The surface this binder covers is mostly one face of a helix near the start of the target, with greasy side chains set among polar and positively charged ones. A short loop just before that helix adds an acidic residue, and a second loop, near the far end of the chain, adds a lysine, a proline, an isoleucine and a serine. The target is a probable two-component system response regulatory protein from Flavobacterium. The binder is a 66-residue minibinder that lays two helices across this patch. Both the structures and the effects on binding described here are computed estimates, and only experiments could confirm them.

Target sequence: MHKTICIIDDDPILLFTLKHQIAKINQDIKLVCFKNGKEAFDYFNATVLEFPDVIFLDINMPVWDAWDFLNEWKKIKNTIATQIYILSSSINPKDVQISKKYQCVQSFLVKPISLDTLRIILND

Starting binder: QEIEEELREFREEYRLQMRILEEIIVELAENGNEEEVEEGLEVLDEMRERNRKEFYERLRRIRENQ

Here is the predicted structure of the unmutated complex.
């Protein structure tokens, strides 16, 4: 069974970098990308069939920010196996503290994500 | 002093991102993935432009606080 990774971020630099880092670890991983949280939510809410194993969620996005996405995501049933990692350009203690209030959030990560960190996340 | 530390962190973050991106591009070139090399070069140009814009914005804020 192949893992499915979802990236919710409209930054082309992150998308290019993360895509190739993931492929280097395991080329069989399926990657699904959305430019904002609203598009990602609408997709998963409509399908209800297959949820990703991991979501990398950018903290600052147009339309819906990370908190908007998380508030709606937690309402969807059967998503408990999905691990969400919030991505940010810098550590803001308030954002880190807010993220801990969401049980679906596994960790808060600072961009760029190292290959070692990705290996840990993807091998779990 | 606070401004100098902010600029140092800004430059350090940029260097890290550049190194990761350049390593990916070199690896793609070594593997013969020329189409993805071209994509990577476009991303590299976008990173350079983003860094230039951010520097001018920080400089503008410094000048306005004079």
């Amino acid at each position: 069974m192949h893992k499915t990774i979802c990236i919710i971020d409209d930054d082309p630099i992150l998308l290019f970098t993360l895509k190739h880092q993931i492929a280097k670890i395991n080329q069989d991983i399926k990657l699904v990308c959305f430019k904002n949280g609203k598009e990602a939510f609408d997709y998963f809410n409509a399908t209800v069939l297959e949820f990703p194993d991991v979501i990398f969620l950018d903290i600052n996005m147009p339309v819906w920010d990370a908190w908007d996405f998380l508030n709606e995501w937690k309402k969807i049933k059967n998503t408990i196996a999905t691990q969400i990692y919030i991505l940010s350009s810098s550590i803001n203690p308030k954002d880190v503290q807010i993220s801990k209030k969401y049980q679906c959030v596994q960790s808060f990560l600072v961009k760029p994500i190292s290959l070692d960190t990705l290996r840990i996340i993807l091998n779990d | 002093q606070e401004i100098e530390e902010e600029l140092r962190e800004f430059r350090e973050e940029y260097r890290l991102q550049m190194r990761i991106l350049e390593e990916i591009i070199v690896e793609l070139a070594e593997n013969g993935n020329e189409e993805e090399v071209e994509e990577g070069l476009e991303v590299l140009d976008e990173m350079r432009e983003r860094n230039r814009k951010e520097f001018y914005e920080r400089l503008r804020r410094i000048r306005e606080n004079q």

In the starting design, the binder's first helix places Leu16, Gln17 and Ile20 against the target's Pro112, Leu21 against Phe16, and Ile24 against Phe16, Thr17 and His20. Leu28 also sits on His20, while Glu27 forms a salt bridge with Lys24. On the second helix, Glu36 lies against His20, Glu39 against Phe16, and Val43 against both Ile13 and Phe16. Glu46 and Met47 cover Ile13, and Arg50 touches it too while pairing with Asp11. This design is the first baseline. Each mutant below is compared with the baseline of the moment, and replaces it only if predicted to be better.

The first mutant combines leucine 21 to tryptophan, glycine 40 to serine, glutamate 46 to tryptophan and arginine 50 to tryptophan. In the baseline, Leu21 covers the target's Phe16, Gly40 only grazes it, Glu46 rests on Ile13, and Arg50 touches Ile13 and pairs with Asp11. Together, the replacements are expected to reduce affinity strongly, and the baseline stays. The model finds no dependable placement for the binder, so there are no new contacts to read. Three bulky tryptophans and the loss of a positive charge facing Asp11 may all contribute, but the blame cannot be divided.

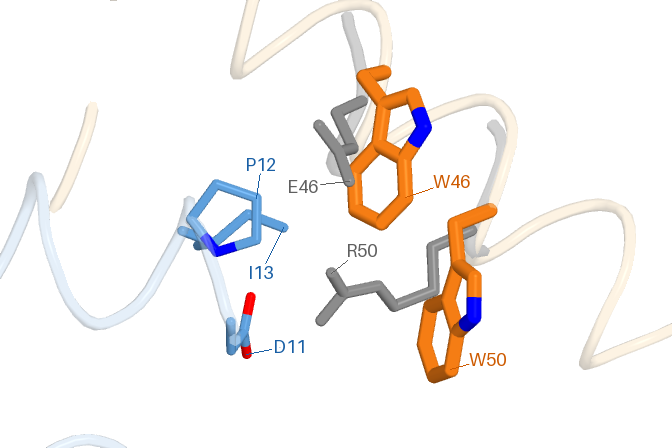
Arginine 50 to tryptophan and glutamate 46 to tryptophan, laid onto the earlier design's pose, with the target's Asp11, Pro12 and Ile13 (old side chains gray, new ones orange, target residues blue). Only one of the repeated predictions is pictured each time, with dashes for its possible hydrogen bonds; the text follows the consensus of the predictions, so the two can differ.

Next comes a single replacement, leucine 28 to asparagine, at a first-helix position where the leucine lies against the target's His20. This mutant is predicted to be deleterious, so the baseline is unchanged. Asn28 only brushes His20. Elsewhere the model gains a hydrogen bond from Glu13 to Ser89, contact between Ile20 and Thr17, and a salt bridge between Glu39 and Lys19, yet these do not make up the difference. A likely reason is that asparagine, being polar, offers less hydrophobic contact than leucine.

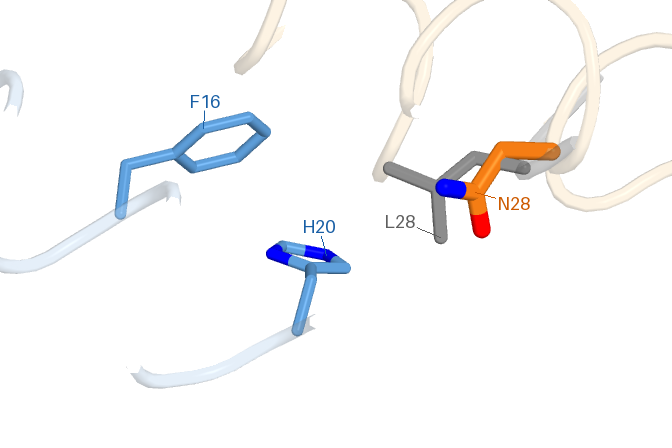
Leucine 28 to asparagine, with the target's Phe16 and His20.

The next mutant carries glutamate 46 to leucine, on the second helix. The glutamate lies against the target's Ile13, a hydrophobic partner that gives its charge nothing to pair with. The mutant is expected to be a stronger binder and becomes the new baseline. Leu46 keeps Ile13 and also reaches Pro12. The probable explanation is simple: a greasy side chain suits these two nonpolar neighbors better than a charged one.

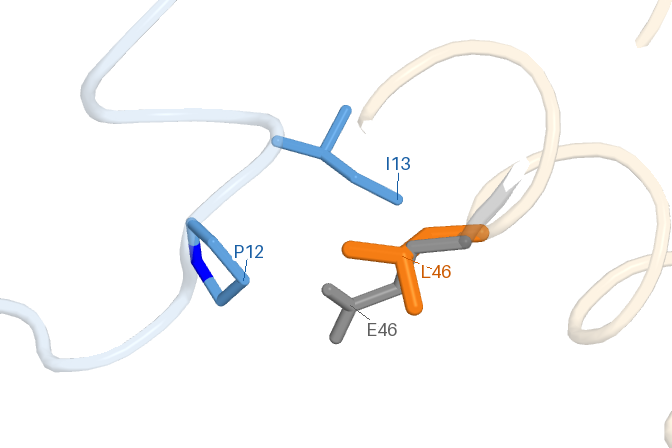
Glutamate 46 to leucine, with the target's Pro12 and Ile13.

Four replacements follow together: glutamine 17 to glycine, valine 43 to isoleucine, arginine 50 to lysine and arginine 58 to aspartate. Gln17 rests on the target's Pro112, Val43 on Ile13 and Phe16, and Arg50 pairs with Asp11, while Arg58 has no lasting contact. The combination is predicted to be a weaker binder, and the baseline holds. Gly17 merely skims Pro112, Ile43 adds Pro12 to its partners, Lys50 keeps the salt bridge, and Asp58 still touches nothing. Losing the glutamine side chain could cost some contact, but nothing here isolates the cause.

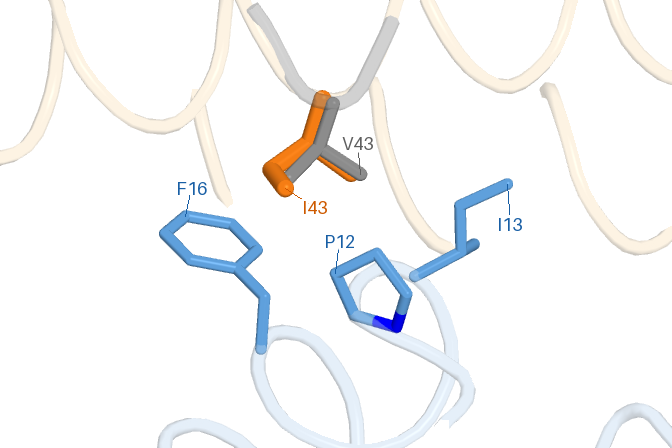
Valine 43 to isoleucine, with the target's Pro12, Ile13 and Phe16.

Another mutant pairs glutamine 1 to methionine with methionine 47 to phenylalanine. Residue 1 sits in a loop away from the target, whereas Met47 lies against Ile13. The pair is expected to enhance affinity, and this mutant is the baseline from here on. Phe47 covers Ile13 just as the methionine did, and Met1 remains free of contacts. Gln17 shifts from Pro112 to Ile13 and forms a hydrogen bond with Thr17. An aromatic ring is a good match for a hydrophobic isoleucine, which may help, though the two replacements were not tested apart.

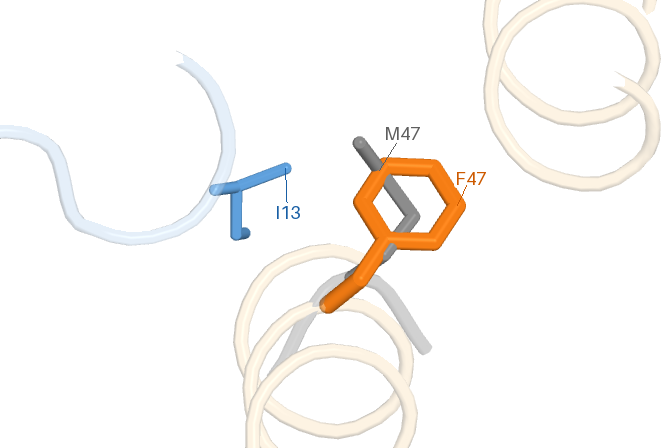
Methionine 47 to phenylalanine, with the target's Ile13.

A broader mutant brings isoleucine 24 to tyrosine, valine 43 to tryptophan, leucine 46 to isoleucine and arginine 50 to phenylalanine. Ile24 touches the target's Phe16, Thr17 and His20; Val43 covers Ile13 and Phe16; Leu46 covers Pro12 and Ile13; Arg50 pairs with Asp11. The set is predicted to be highly deleterious, leaving the baseline in place. Once more the model cannot settle on a trustworthy arrangement. Larger aromatic side chains may crowd the contact surface, and phenylalanine cannot replace arginine's charge, but the separate effects remain unknown.

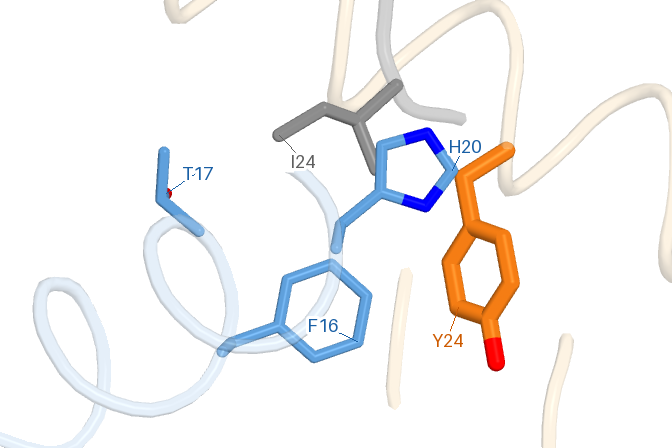
Isoleucine 24 to tyrosine, with the target's Phe16, Thr17 and His20.

Isoleucine 20 to valine is a much smaller step, shortening a side chain that rests on the target's Pro112. Even so, the mutant is expected to be a weaker binder and is not carried forward. Val20 makes only glancing contact with Thr17 and Gln21, while Gln17 swings from Ile13 back to Pro112. Valine is one carbon smaller than isoleucine, so the likely cost is lost hydrophobic contact.

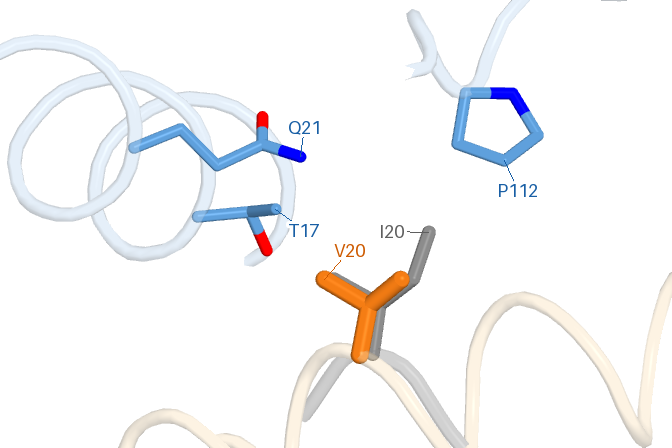
Isoleucine 20 to valine, with the target's Thr17, Gln21 and Pro112.

The following mutant joins arginine 8 to glutamate, glutamine 17 to glycine, leucine 28 to asparagine and valine 43 to isoleucine. Arg8 has no steady partner; Gln17 touches the target's Ile13 and hydrogen-bonds to Thr17; Leu28 lies on Phe16 and His20; Val43 lies on Ile13 and Phe16. As a group they are predicted to be neutral, so the baseline stands. Gly17 and Asn28 keep only marginal contact, with Pro112 and His20 respectively, and Glu8 has none. Ile43 gains Pro12, Ile20 and Leu21 now meet Thr17, and Glu36 hydrogen-bonds to His20. Gains and losses may offset each other.

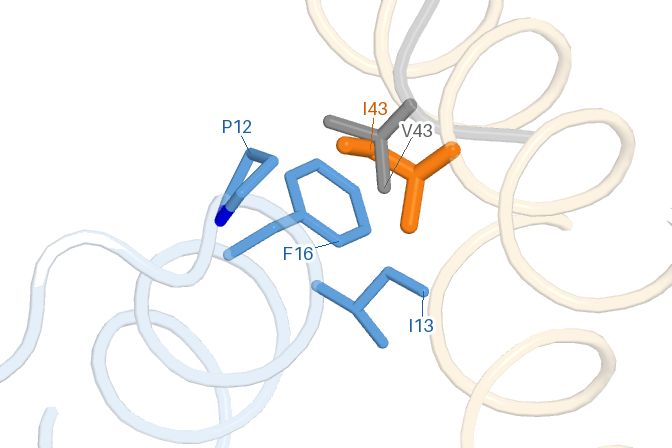
Valine 43 to isoleucine, in the mutant that also changes residues 8, 17 and 28, with the target's Pro12, Ile13 and Phe16.

Glutamate 36 to aspartate tests side-chain length on the second helix, where the glutamate rests on the target's His20. The outcome is predicted to be neutral, and the baseline does not change. Asp36 still lies against His20, while Gln17 trades Ile13 for Pro112. Aspartate is shorter but carries the same negative charge, which may be why so little changes.

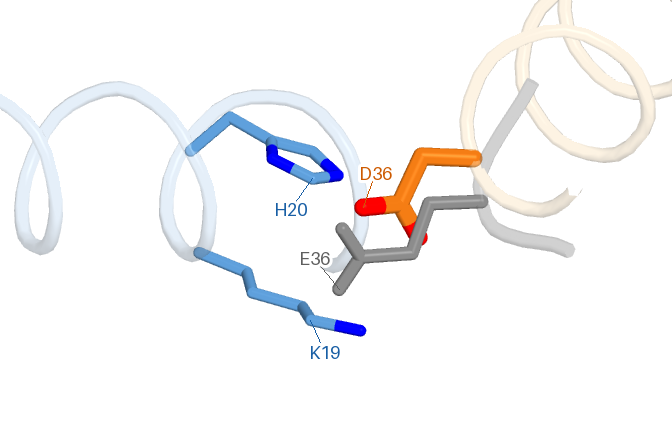
Glutamate 36 to aspartate, with the target's Lys19 and His20.

At the edge of the first helix, glutamate 13 to serine removes a charged side chain that only grazes the target's Ser89. This replacement is expected to leave affinity about where it was, and the baseline is kept. Ser13 lightly touches Lys111 and Pro112 instead. One weak contact gives way to others, which fits the small effect.

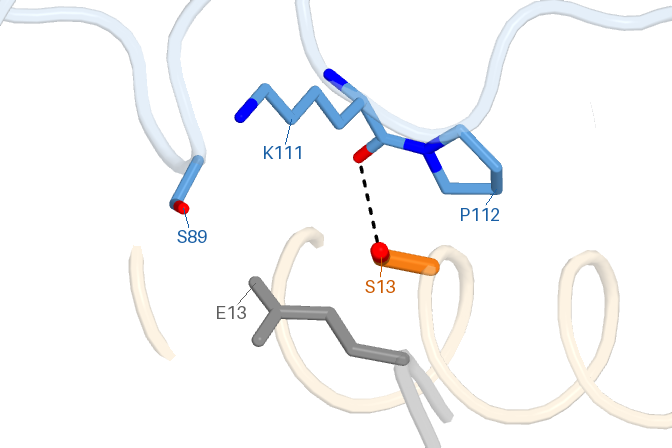
Glutamate 13 to serine, with the target's Ser89, Lys111 and Pro112.

Glutamate 39 to glutamine removes a negative charge while nearly preserving size. The glutamate lies against the target's Phe16. No real change in affinity is predicted, and the baseline remains. Gln39 touches Phe16 only lightly, Leu28 loses its contact with the same residue, and Gln17 picks up Pro112. Since Phe16 has no charge to pair with, losing the glutamate's charge may matter little.

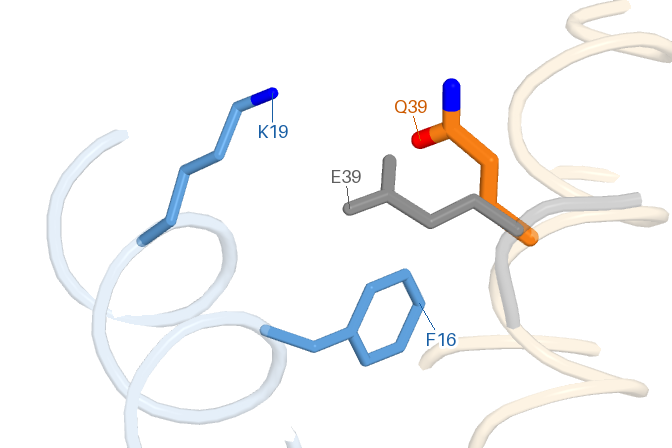
Glutamate 39 to glutamine, with the target's Phe16 and Lys19.

Then glutamate 13 to serine returns with glutamine 17 to glycine, valine 37 to alanine and valine 43 to isoleucine. Glu13 grazes the target's Ser89, Gln17 touches Ile13 and hydrogen-bonds to Thr17, Val37 has no steady contact, and Val43 covers Ile13 and Phe16. The combination is predicted to be beneficial and becomes the baseline. Ser13 and Gly17 make only slight contact around Pro112, and Ala37 makes none. Ile43 extends to Pro12, and Ile20 and Leu21 both gain Thr17, while Leu28 gives up Phe16 and Glu36 loses its firm hold on His20. The larger isoleucine may help by adding hydrophobic contact, but no single replacement can claim the gain.

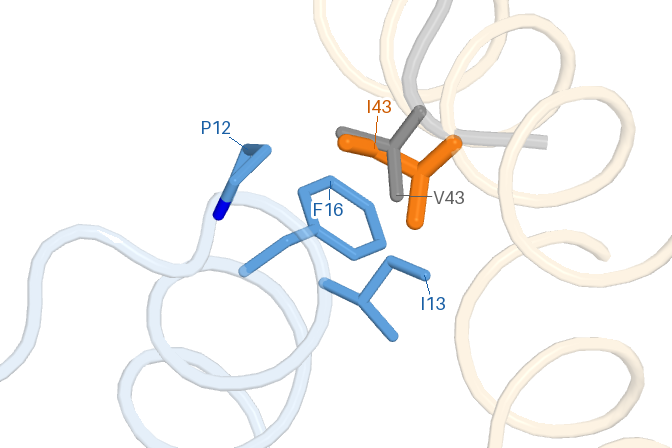
Valine 43 to isoleucine, in the mutant that also changes residues 13, 17 and 37, with the target's Pro12, Ile13 and Phe16.

Arginine 8 to glutamate now appears alone. It reverses the charge at a first-helix position with no lasting contact to the target. The mutant is predicted to be neutral, and the baseline is retained. Glu8 is equally free of partners, so a small effect is unsurprising.

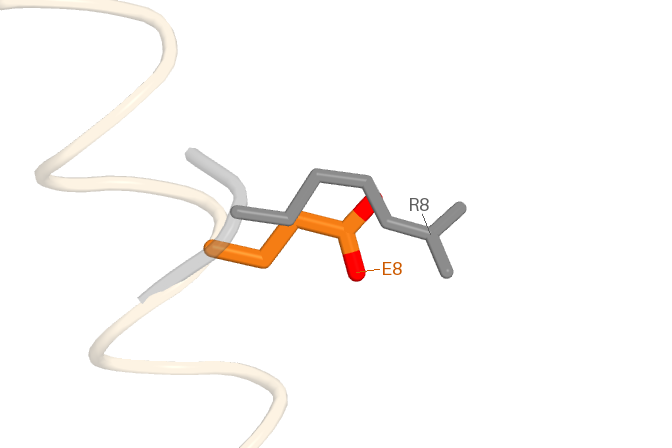
Arginine 8 to glutamate, with no target residue close enough to be drawn.

A heavier set of changes follows: isoleucine 20 to methionine, leucine 21 to methionine, glutamate 27 to asparagine and glutamate 36 to methionine. Ile20 lies on the target's Thr17 and Gln21, Leu21 on Phe16 and Thr17, Glu27 pairs with Lys24, and Glu36 brushes Phe16, Lys19 and His20. Together they are expected to weaken binding greatly, so the baseline survives. The model offers no reliable pose. Asparagine has no charge with which to hold Lys24, a plausible part of the loss, though the methionines could matter as well.

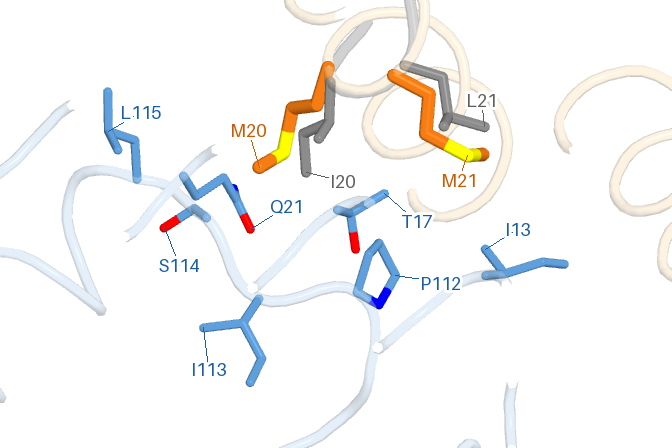
Isoleucine 20 to methionine and leucine 21 to methionine, laid onto the earlier design's pose, with the target's Ile13, Thr17, Gln21, Pro112, Ile113, Ser114 and Leu115.

A gentler group combines serine 13 to glutamine, leucine 16 to methionine, asparagine 51 to serine and arginine 61 to lysine. Ser13 skims the target's Lys111 and Pro112, Leu16 rests on Pro112 and Ser114, and the other two have no steady contact. The group is predicted to be neutral and is not adopted. The Gln13 side chain hydrogen-bonds to the backbone of Ser89, Met16 keeps Pro112 but not Ser114, and residues 51 and 61 remain without partners. Leucine and methionine are both hydrophobic, which may explain the tolerance at position 16.

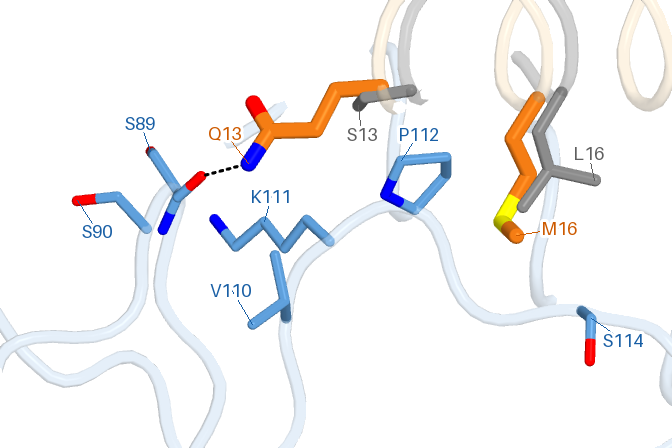
Leucine 16 to methionine and serine 13 to glutamine, with the target's Ser89, Ser90, Val110, Lys111, Pro112 and Ser114.

One more mutant combines leucine 21 to valine, glutamate 39 to proline, leucine 46 to phenylalanine and arginine 50 to valine. Leu21 covers the target's Phe16 and Thr17, Glu39 covers Phe16, Leu46 covers Ile13, and Arg50 touches Ile13 while pairing with Asp11. This mutant is expected to be a far weaker binder, and the baseline is unchanged. The binder shifts on the target: Val21 and Pro39 still meet Phe16, but Phe46 and Val50 have no steady contact. Glu9 now reaches Ser90 and the backbone of Ile91, and Phe10 rests on Ser89. Proline tends to disrupt helices and valine cannot pair with Asp11, so either may contribute.

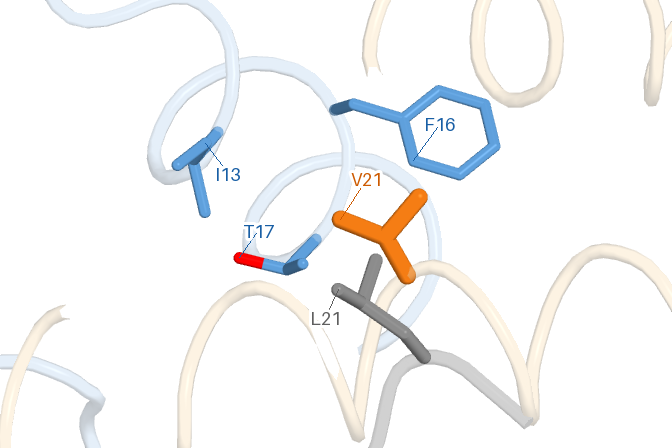
Leucine 21 to valine, with the target's Ile13, Phe16 and Thr17.

The overall best is therefore the mutant that brought in Ser13, Gly17, Ala37 and Ile43 on top of Met1, Leu46 and Phe47. It is predicted to be a far stronger binder than the starting design, with a confidently modelled interface.

Final binder: MEIEEELREFRESYRLGMRILEEIIVELAENGNEEEAEEGLEILDLFRERNRKEFYERLRRIRENQ

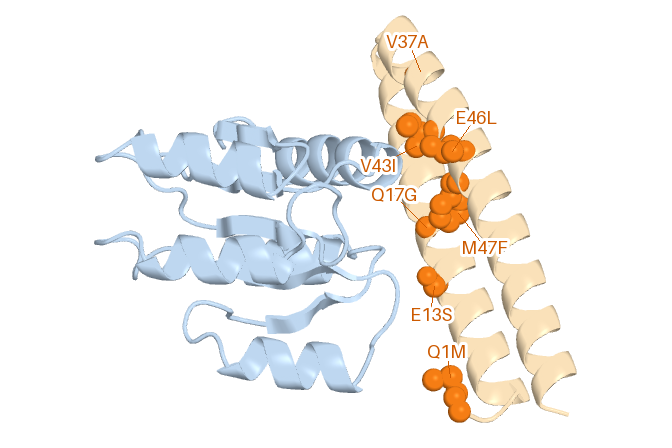
The whole final complex, target pale blue and binder pale orange, with the side chains that differ from the start as orange spheres.

What the predictions favor is a greasy center held between charged pairs. Around the target's Pro12, Ile13 and Phe16, the second helix does well with hydrophobic side chains at 43, 46 and 47. The clearest evidence is leucine for glutamate at 46, tested alone; isoleucine at 43 and phenylalanine at 47 arrived in company, so their shares are uncertain. On the first helix, isoleucine at 20 is favored over valine, and leucine at 28 over asparagine, although asparagine was tolerated in one later combination. Leu16, Leu21 and Ile24 complete the hydrophobic contact, with methionine apparently acceptable at 16.

The charges deserve equal care. Position 50 calls for a positive side chain facing Asp11, and position 27 for a negative one facing Lys24. Every combination that removed either charge was predicted to fare far worse, though other changes were always present. Lysine at 50 kept the salt bridge, but within a weaker group. It also seems wise to avoid proline at 39 and crowded sets of large aromatics at 21, 24, 43, 46 and 50, again with the caution that none was tested alone. Positions 8, 13, 36 and 39 look more forgiving, since modest single replacements there were predicted to change little.